Side-chain swaps in a minibinder against a Geomicrobium phosphatase

The target is the low molecular weight protein tyrosine phosphatase from Geomicrobium.

Target sequence: MTSVLFVCTGNTCRSPMAEALLKKANPELTVRSAGIQAMVGASAAKHSRMIVREKGQSLEQHTSTQINEPLLDKSDVVLTMTRSHRDVLHRLYPEYKERIFTLSEFGETDEEVTDPIGGDLAEYRTTAEQLERLLQKIQHKLV

Starting binder sequence: HMSDEEEIELGEALEKAIFDNLVTNGGTLGAMHRHNAIMEEMMQKAEAGKGTPEELVAELKRRIQ

Backbone model:
């Protein structure tokens, strides 16, 4: 069973949506999310919860998690939202470098996941649609 | 005093400031832990009404340098 870890900054906006969307499409995978710089225990952003609810899933019980070595050890693949996230993780956790890719890099494209923070529901929806497209490109690599 | 929405927005701004510093200046896991403690302090100040979000983000930026 492949285990996937999605990473963004705070684990409140983008990576919780990615986690929910991949779980929905592939319920047999083990999927988690974390933030590089997270306030542990924070709820998912309001708009992220609304978008995921529209898609028949729930982030109502989501609590943010700070990335750490035990999480990295459990993860076969780590997928970051942006190159900056990947590069920071490569510096902080060089031992795990071979497991850590951007979502886009893993999907053989150059598009980075846009940060919807501070935006309205429509911006979060656009980000979620971007995530769905990217996840469709990569899910054959995970099963 | 702070709404849930305001708390989330401030938290995200503080997290971004620390992350941007990691991107620009590098850092260690130890520095990350120290910066997390400063972020928690800023949130406590906000809950106590001791500073605007803009002031608290600026203070964090000064202290993580």

Every structure and effect described here is a computed prediction, and none has been confirmed by experiment.

The first round changes isoleucine 8 to phenylalanine in the binder's first helix, where Ile8 makes no lasting contact with the target. Relative to the starting design, the swap is predicted to be highly beneficial for binding. Phe8 rests against the target's Thr12, Ala45 and Ile117, so the larger, flat ring probably reaches a loop surface that isoleucine cannot. This variant becomes the current lead.

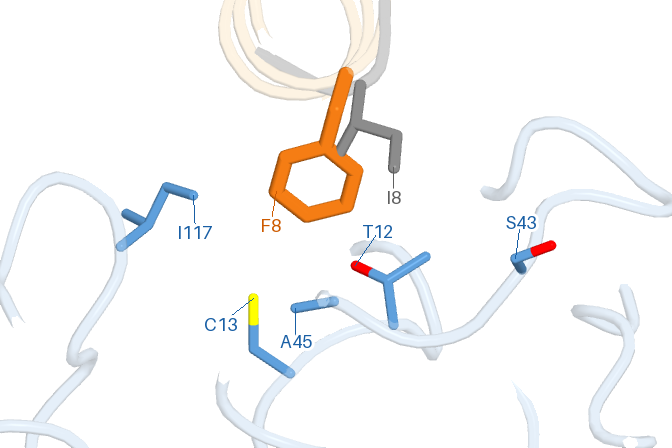
Isoleucine 8 to phenylalanine near target Thr12, Ala45 and Ile117, with the old side chain gray, the new one orange and target residues blue. These views use one predicted model apiece and draw its polar contacts as dashes; the text counts only contacts that most of the models share.

Round two changes glycine 27 to alanine in the binder's loop, where Gly27 grazes the target's Leu92. With alanine introduced, predicted affinity holds steady, and the current lead stays. Ala27 lies against target Arg91 and Leu92, but the backbone of binder Leu22 loses its hydrogen bond to that arginine. The gain and the loss may cancel.

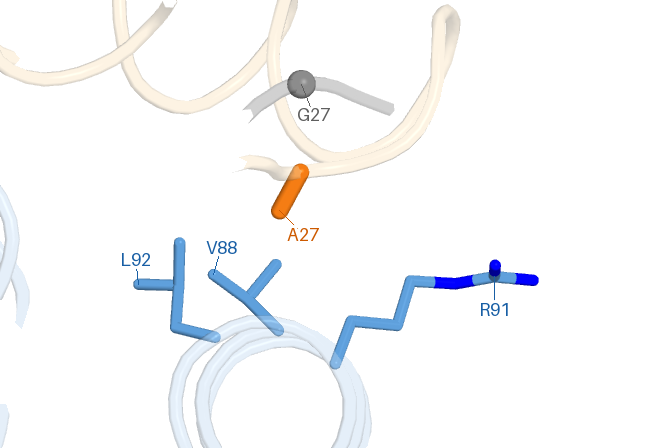
Glycine 27 to alanine, with target Val88, Arg91 and Leu92.

Round three changes asparagine 36 to leucine in the second helix, where Asn36 brushes the target's Gln37 and Gln66. This variant is predicted to bind worse and is set aside. Leu36 does lean on target Gln37, but a hydrocarbon side chain cannot hydrogen bond and probably suits these polar neighbors less well than an amide.

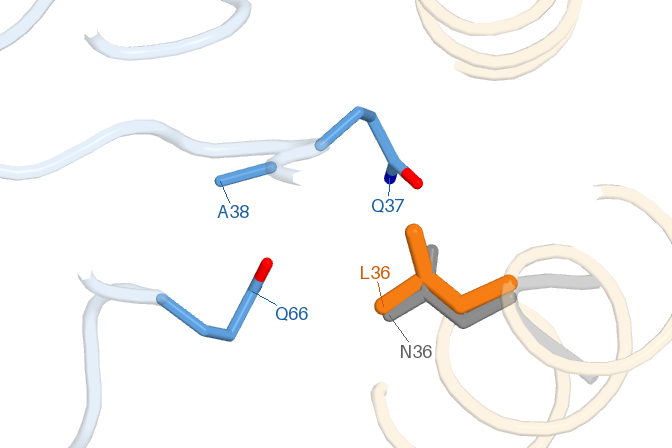
Asparagine 36 to leucine, with target Gln37, Ala38 and Gln66.

Round four changes glutamate 5 to glutamine early in the first helix, where Glu5 has no persistent partner on the target. The computed result for binding is parity with the current lead, and the swap is not kept. Gln5 also finds no partner, which may be why removing the charge matters little.

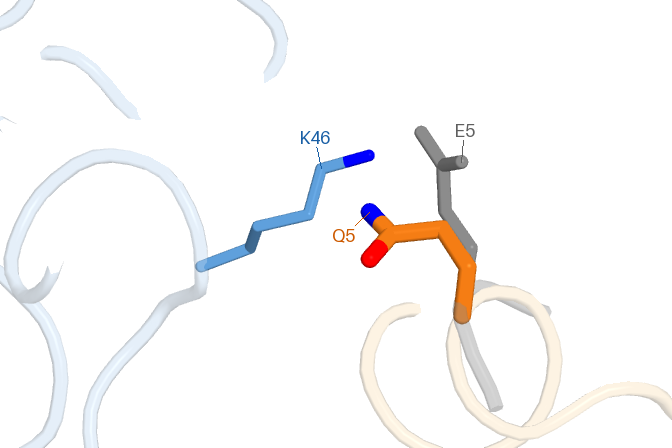
Glutamate 5 to glutamine, with target Lys46.

Round five changes phenylalanine 19 to aspartate. From the first helix, the Phe19 ring nestles among the target's Thr9, Ile36, Ser84, His85 and Val88. Were the binder to take on this swap, the expected result would be a large loss of binding, so Phe19 stays. The variant cannot be placed reliably on the target, leaving no new contacts to interpret. A short, charged group is presumably a poor substitute for a ring in this partly hydrophobic site.

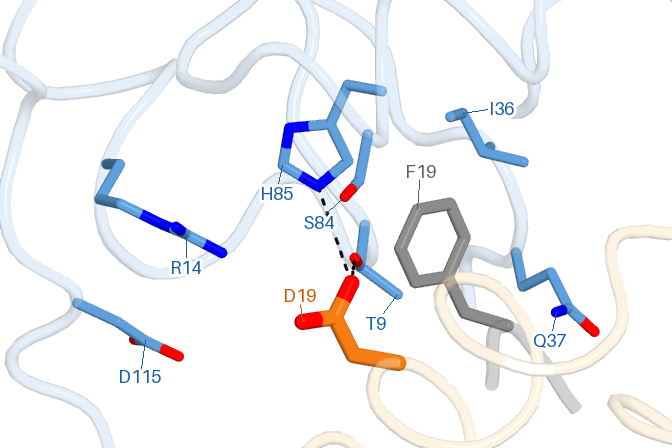
Phenylalanine 19 to aspartate, with target Thr9, Ile36, Ser84 and His85.

Round six changes glutamate 40 to leucine in the second helix, where Glu40 skims the target's Met39. The swap is predicted to be neutral for binding and is not carried forward. Leu40 forms no stable contact with the target, so its added hydrophobic surface apparently goes unused.

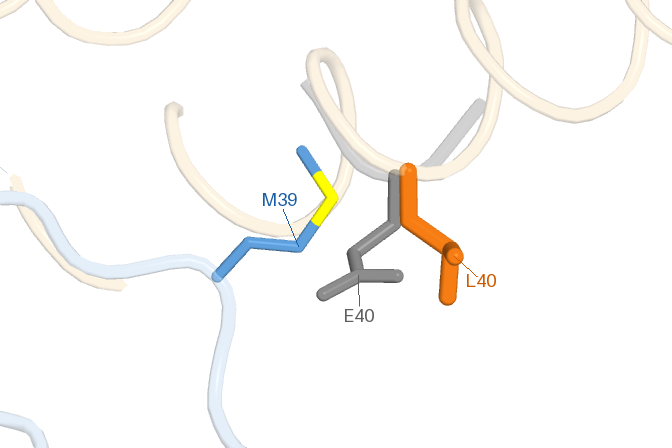
Glutamate 40 to leucine, with target Met39.

Round seven changes phenylalanine 19 to histidine, replacing the ring held by target Thr9, Ile36, Ser84, His85 and Val88. With histidine introduced, modelled affinity falls sharply, and the current lead stands. His19 still meets target Thr9, His85 and Val88 and hydrogen bonds to Ser84, but it no longer reaches Ile36. The smaller, more polar ring seems to give up more in hydrophobic packing than the hydrogen bond returns.

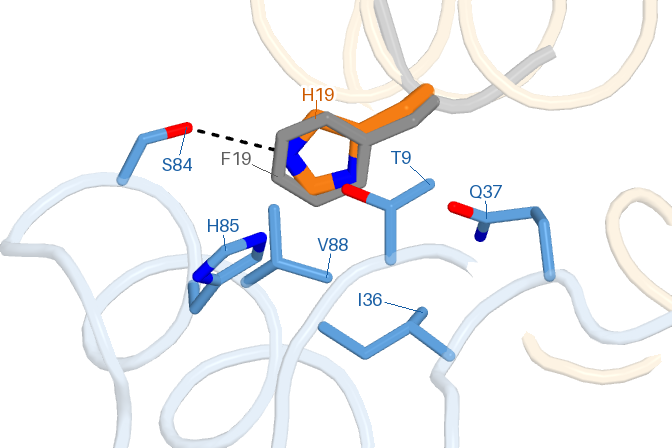
Phenylalanine 19 to histidine, with target Thr9, Ile36, Ser84, His85 and Val88.

Round eight combines glutamate 7 to leucine, glutamate 15 to serine and glycine 27 to alanine. In the first helix, Glu7 has no regular target contact, while Glu15 lies along target Gln37 and Ala38 and hydrogen bonds to the backbone of target Met39. Binder Gly27 just reaches target Leu92. This variant is predicted to bind better, and all three swaps enter the current lead.

Leu7 remains unengaged, and Ser15 sits against target Gln37 and hydrogen bonds to its backbone. Ala27 meets target Leu92, while binder Leu22 again loses its backbone hydrogen bond to target Arg91. The alanine was neutral by itself, which suggests that the other swaps or the combination matter, but no single swap can be credited.

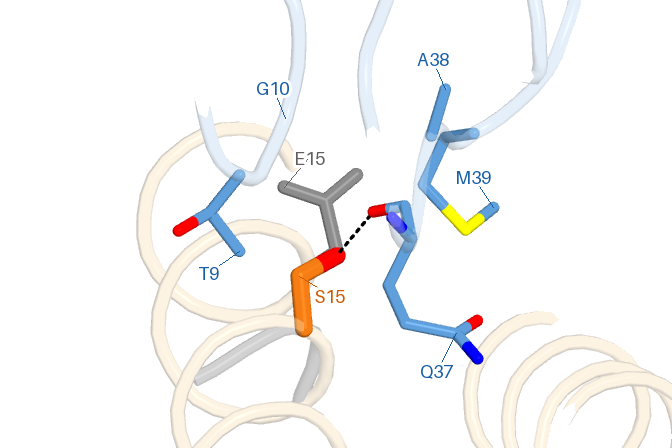
Glutamate 15 to serine, with target Gln37, Ala38 and Met39.

Round nine changes glutamate 12 to glutamine in the first helix. Glu12 hydrogen bonds to the target's Thr12 and rests on its Ile117. For predicted binding, the result is parity with the current lead, which keeps Glu12. The amide of Gln12 preserves these interactions, so the negative charge appears dispensable.

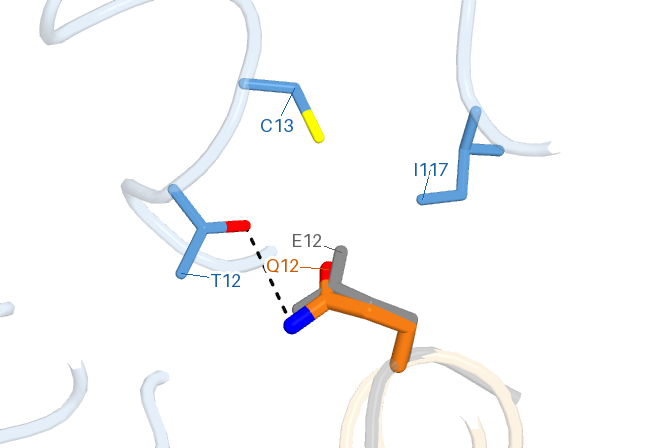
Glutamate 12 to glutamine, with target Thr12, Cys13 and Ile117.

Round ten changes phenylalanine 8 to glycine, removing a ring that covers target Thr12 and Ala45 in the current lead. Were the binder to adopt glycine, binding would be expected to weaken, so Phe8 remains. Gly8 has no lasting hold on the target, much like the original isoleucine. Lost packing is the likely cause, and glycine's flexibility may also loosen the helix.

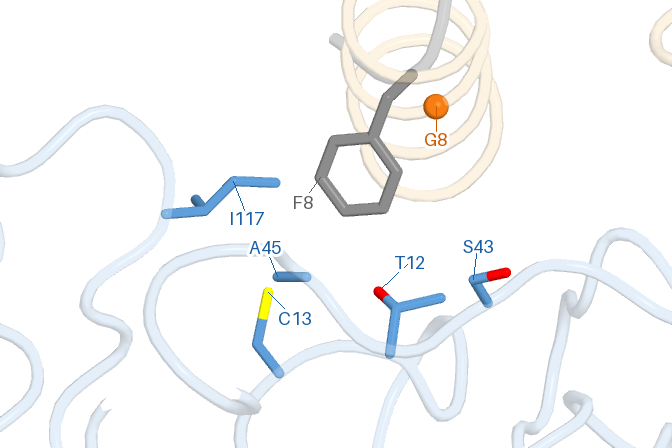
Phenylalanine 8 to glycine, with target Thr12, Ala45 and Ile117.

Round eleven changes phenylalanine 19 to glutamate at the site formed by target Thr9, Ile36, Ser84, His85 and Val88. The swap is predicted to be highly detrimental to binding and is discarded. Glu19 hydrogen bonds to target Thr9 and His85, but its packing shrinks to Thr9 alone. Those bonds probably cannot repay both the loss of hydrophobic contact and the cost of drawing a charge out of water.

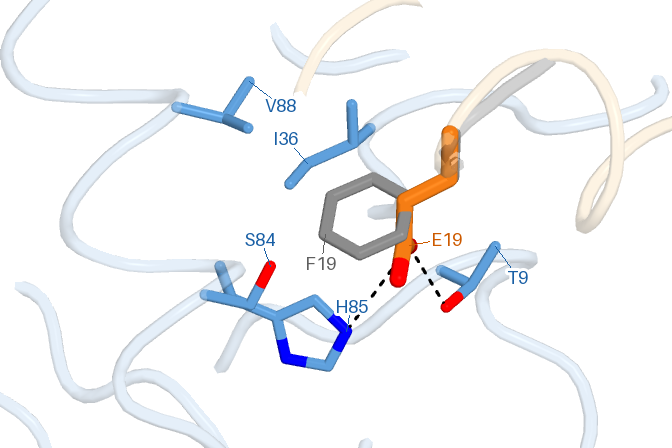
Phenylalanine 19 to glutamate, with target Thr9, Ile36, His85 and Val88.

Round twelve combines phenylalanine 19 to arginine, leucine 29 to alanine and asparagine 36 to arginine. Phe19 occupies the site just described. In the second helix, Leu29 presses on target Leu92 and Tyr93, and Asn36 lightly contacts target Gln37 and Ala38. With these swaps introduced, computed affinity drops steeply, and none is kept.

Arg19 contacts and hydrogen bonds to target Thr9 and His85, but it brings a positive charge close to the target's Arg14. Ala29 only grazes target Leu92, against which binder Met32 now settles. Arg36 lies along target Gln37 and Gln66, hydrogen bonding to both and to the backbone of Ala38. Earlier rounds make the loss of Phe19 a plausible cause, although the effects cannot be separated.

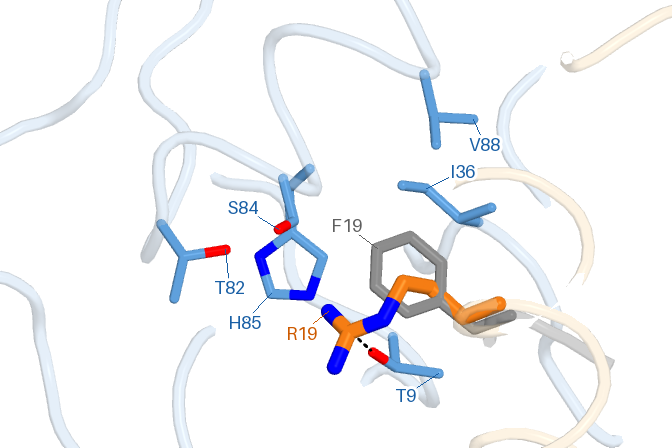
Phenylalanine 19 to arginine, with target Thr9, Ile36, His85 and Val88.

Round thirteen changes alanine 27 to threonine in the loop, where Ala27 rests on target Leu92. This variant is expected to bind worse, so alanine stays. Thr27 rests on the same leucine, and the contacts do not explain the loss. One possibility is that a side chain branched so near the backbone fits this loop less comfortably than glycine or alanine.

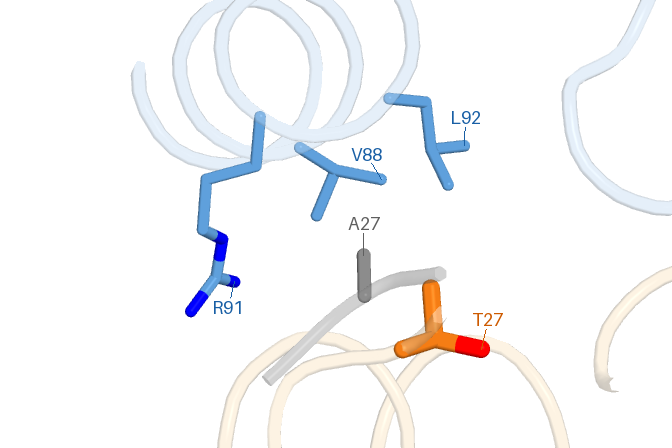
Alanine 27 to threonine, with target Val88, Arg91 and Leu92.

Round fourteen combines phenylalanine 8 to tyrosine, phenylalanine 19 to tyrosine and alanine 27 to methionine. Beforehand, Phe8 covers target Thr12 and Ala45, Phe19 fills its site beside target Ile36 and Val88, and Ala27 meets target Leu92. The predicted result for binding is a large loss relative to the current lead, which is retained.

Tyr8 keeps its packing and adds hydrogen bonds to target Thr12 and the backbones of Ser43 and Ala45. Tyr19 contacts target Thr9, Ile36, His85 and Val88, and hydrogen bonds to Ser84 and the backbones of Ser84 and His85. Met27 spreads over target Val88, Arg91 and Leu92. These richer contacts do not account for the outcome. Burying a hydroxyl at position 19 may be costly, but none of the swaps is tested alone.

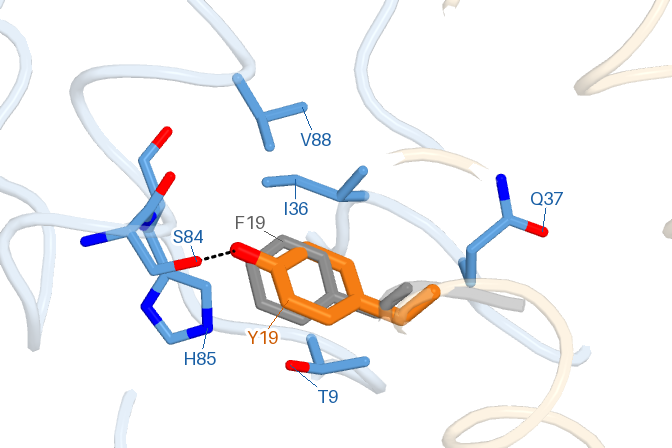
Phenylalanine 19 to tyrosine, with target Thr9, Ile36, Ser84, His85 and Val88.

Round fifteen changes glutamate 12 to alanine, trimming the side chain that hydrogen bonds to target Thr12 and leans on Ile117. Were the binder to take on alanine, predicted binding would be essentially unchanged, and the swap is not adopted. Ala12 loses the hydrogen bond but still touches target Ile117. The bond therefore seems to contribute little, perhaps because water can take its place.

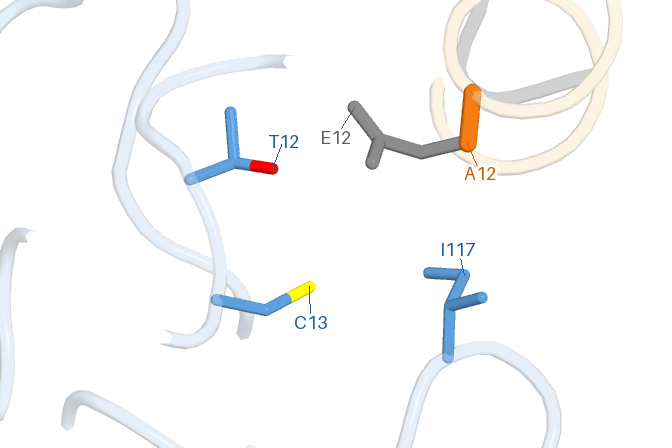
Glutamate 12 to alanine, with target Thr12, Cys13 and Ile117.

Round sixteen changes isoleucine 18 to alanine in the first helix, where Ile18 abuts the target's Gln37. The swap is predicted to be beneficial for binding and joins the current lead. Ala18 still touches that glutamine, and the binder's His35 and Met39 now close against it too, with His35 forming a hydrogen bond. The smaller side chain probably makes room for target Gln37 to engage the second helix.

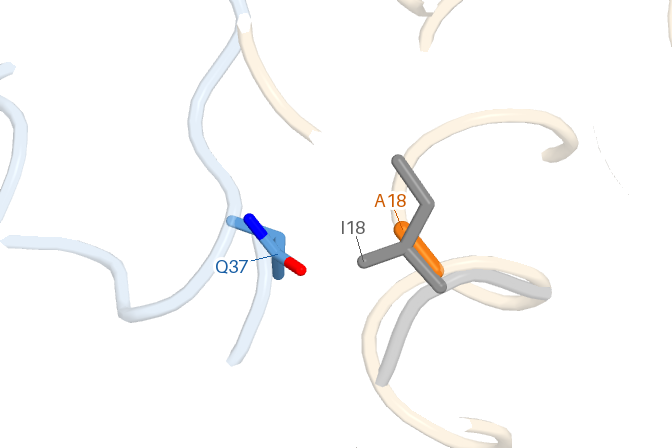
Isoleucine 18 to alanine, with target Gln37.

Round seventeen changes methionine 43 to isoleucine in the second helix, where Met43 lies against the target's Met39. With isoleucine introduced, modelled affinity stays level, and the current lead is unchanged. Ile43 makes the same contact, suggesting that a branched hydrophobic side chain serves here about as well as a flexible one.

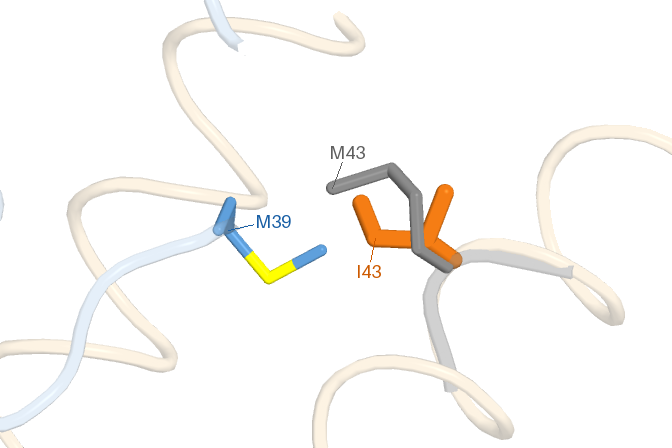
Methionine 43 to isoleucine, with target Met39.

Round eighteen changes valine 23 to isoleucine late in the first helix, where Val23 makes glancing contact with target Ser84 and Val88. This variant is predicted to bind about the same, so valine remains. Ile23 sits more firmly on target Ser84, but an extra carbon against a small polar residue probably offers little.

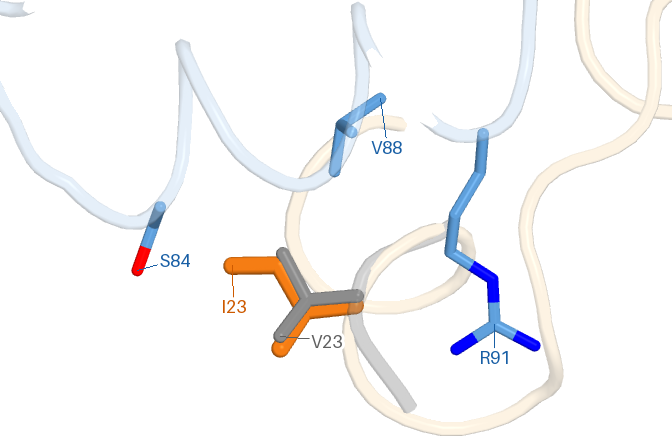
Valine 23 to isoleucine, with target Ser84, Val88 and Arg91.

Round nineteen changes methionine 43 to tyrosine, again replacing a side chain that rests on target Met39. The computed result for binding is parity with the current lead, and Met43 is kept. Tyr43 maintains the contact, while binder Met32 loses its packing against target Ile67. Position 43 appears to accept varied shapes that offer some nonpolar surface.

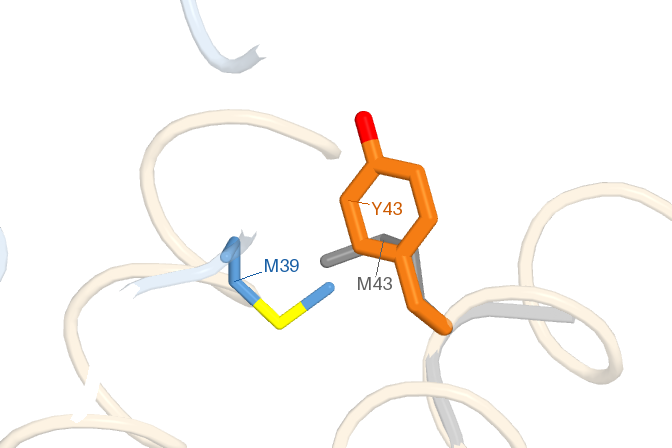
Methionine 43 to tyrosine, with target Met39.

The best design overall is the lead from round sixteen, which has a confidently modelled interface and is predicted to bind far better than the start. It carries glutamate 7 to leucine, isoleucine 8 to phenylalanine, glutamate 15 to serine, isoleucine 18 to alanine and glycine 27 to alanine.

Final binder sequence: HMSDEELFELGEALSKAAFDNLVTNGATLGAMHRHNAIMEEMMQKAEAGKGTPEELVAELKRRIQ

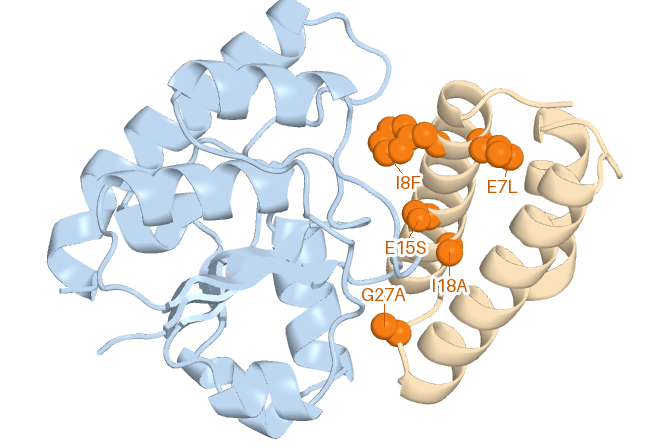
The whole final complex, with the target pale blue, the binder pale orange and the side chains that differ from the start as orange spheres.

Against this target, the predictions favor a binder anchored by phenylalanines at positions 8 and 19. Phe8 reaches target Thr12 and Ala45, which neither isoleucine nor glycine manages. Phe19 fills the site lined by target Thr9, Ile36, Ser84, His85 and Val88, and every variant with a charged or more polar residue there is predicted to bind far worse, even when it forms new hydrogen bonds.

Around target Gln37, the predictions favor small side chains on the first helix and polar partners on the second. In the binder this means alanine at 18, with His35 available to hydrogen bond, and asparagine in preference to leucine at 36. Ser15 fits this picture, though its support comes only from a combined swap. Near target Leu92, binder position 27 does better with alanine than with threonine, and Leu29 supplies hydrophobic contact whose separate value is untested.

Binder positions 5, 12, 23, 40 and 43 tolerate the swaps tried without gaining from them. The predictions favor preserving the aromatic anchors and leaving room for target Gln37, and they weigh against trading a well-fitted ring for extra hydrogen bonds.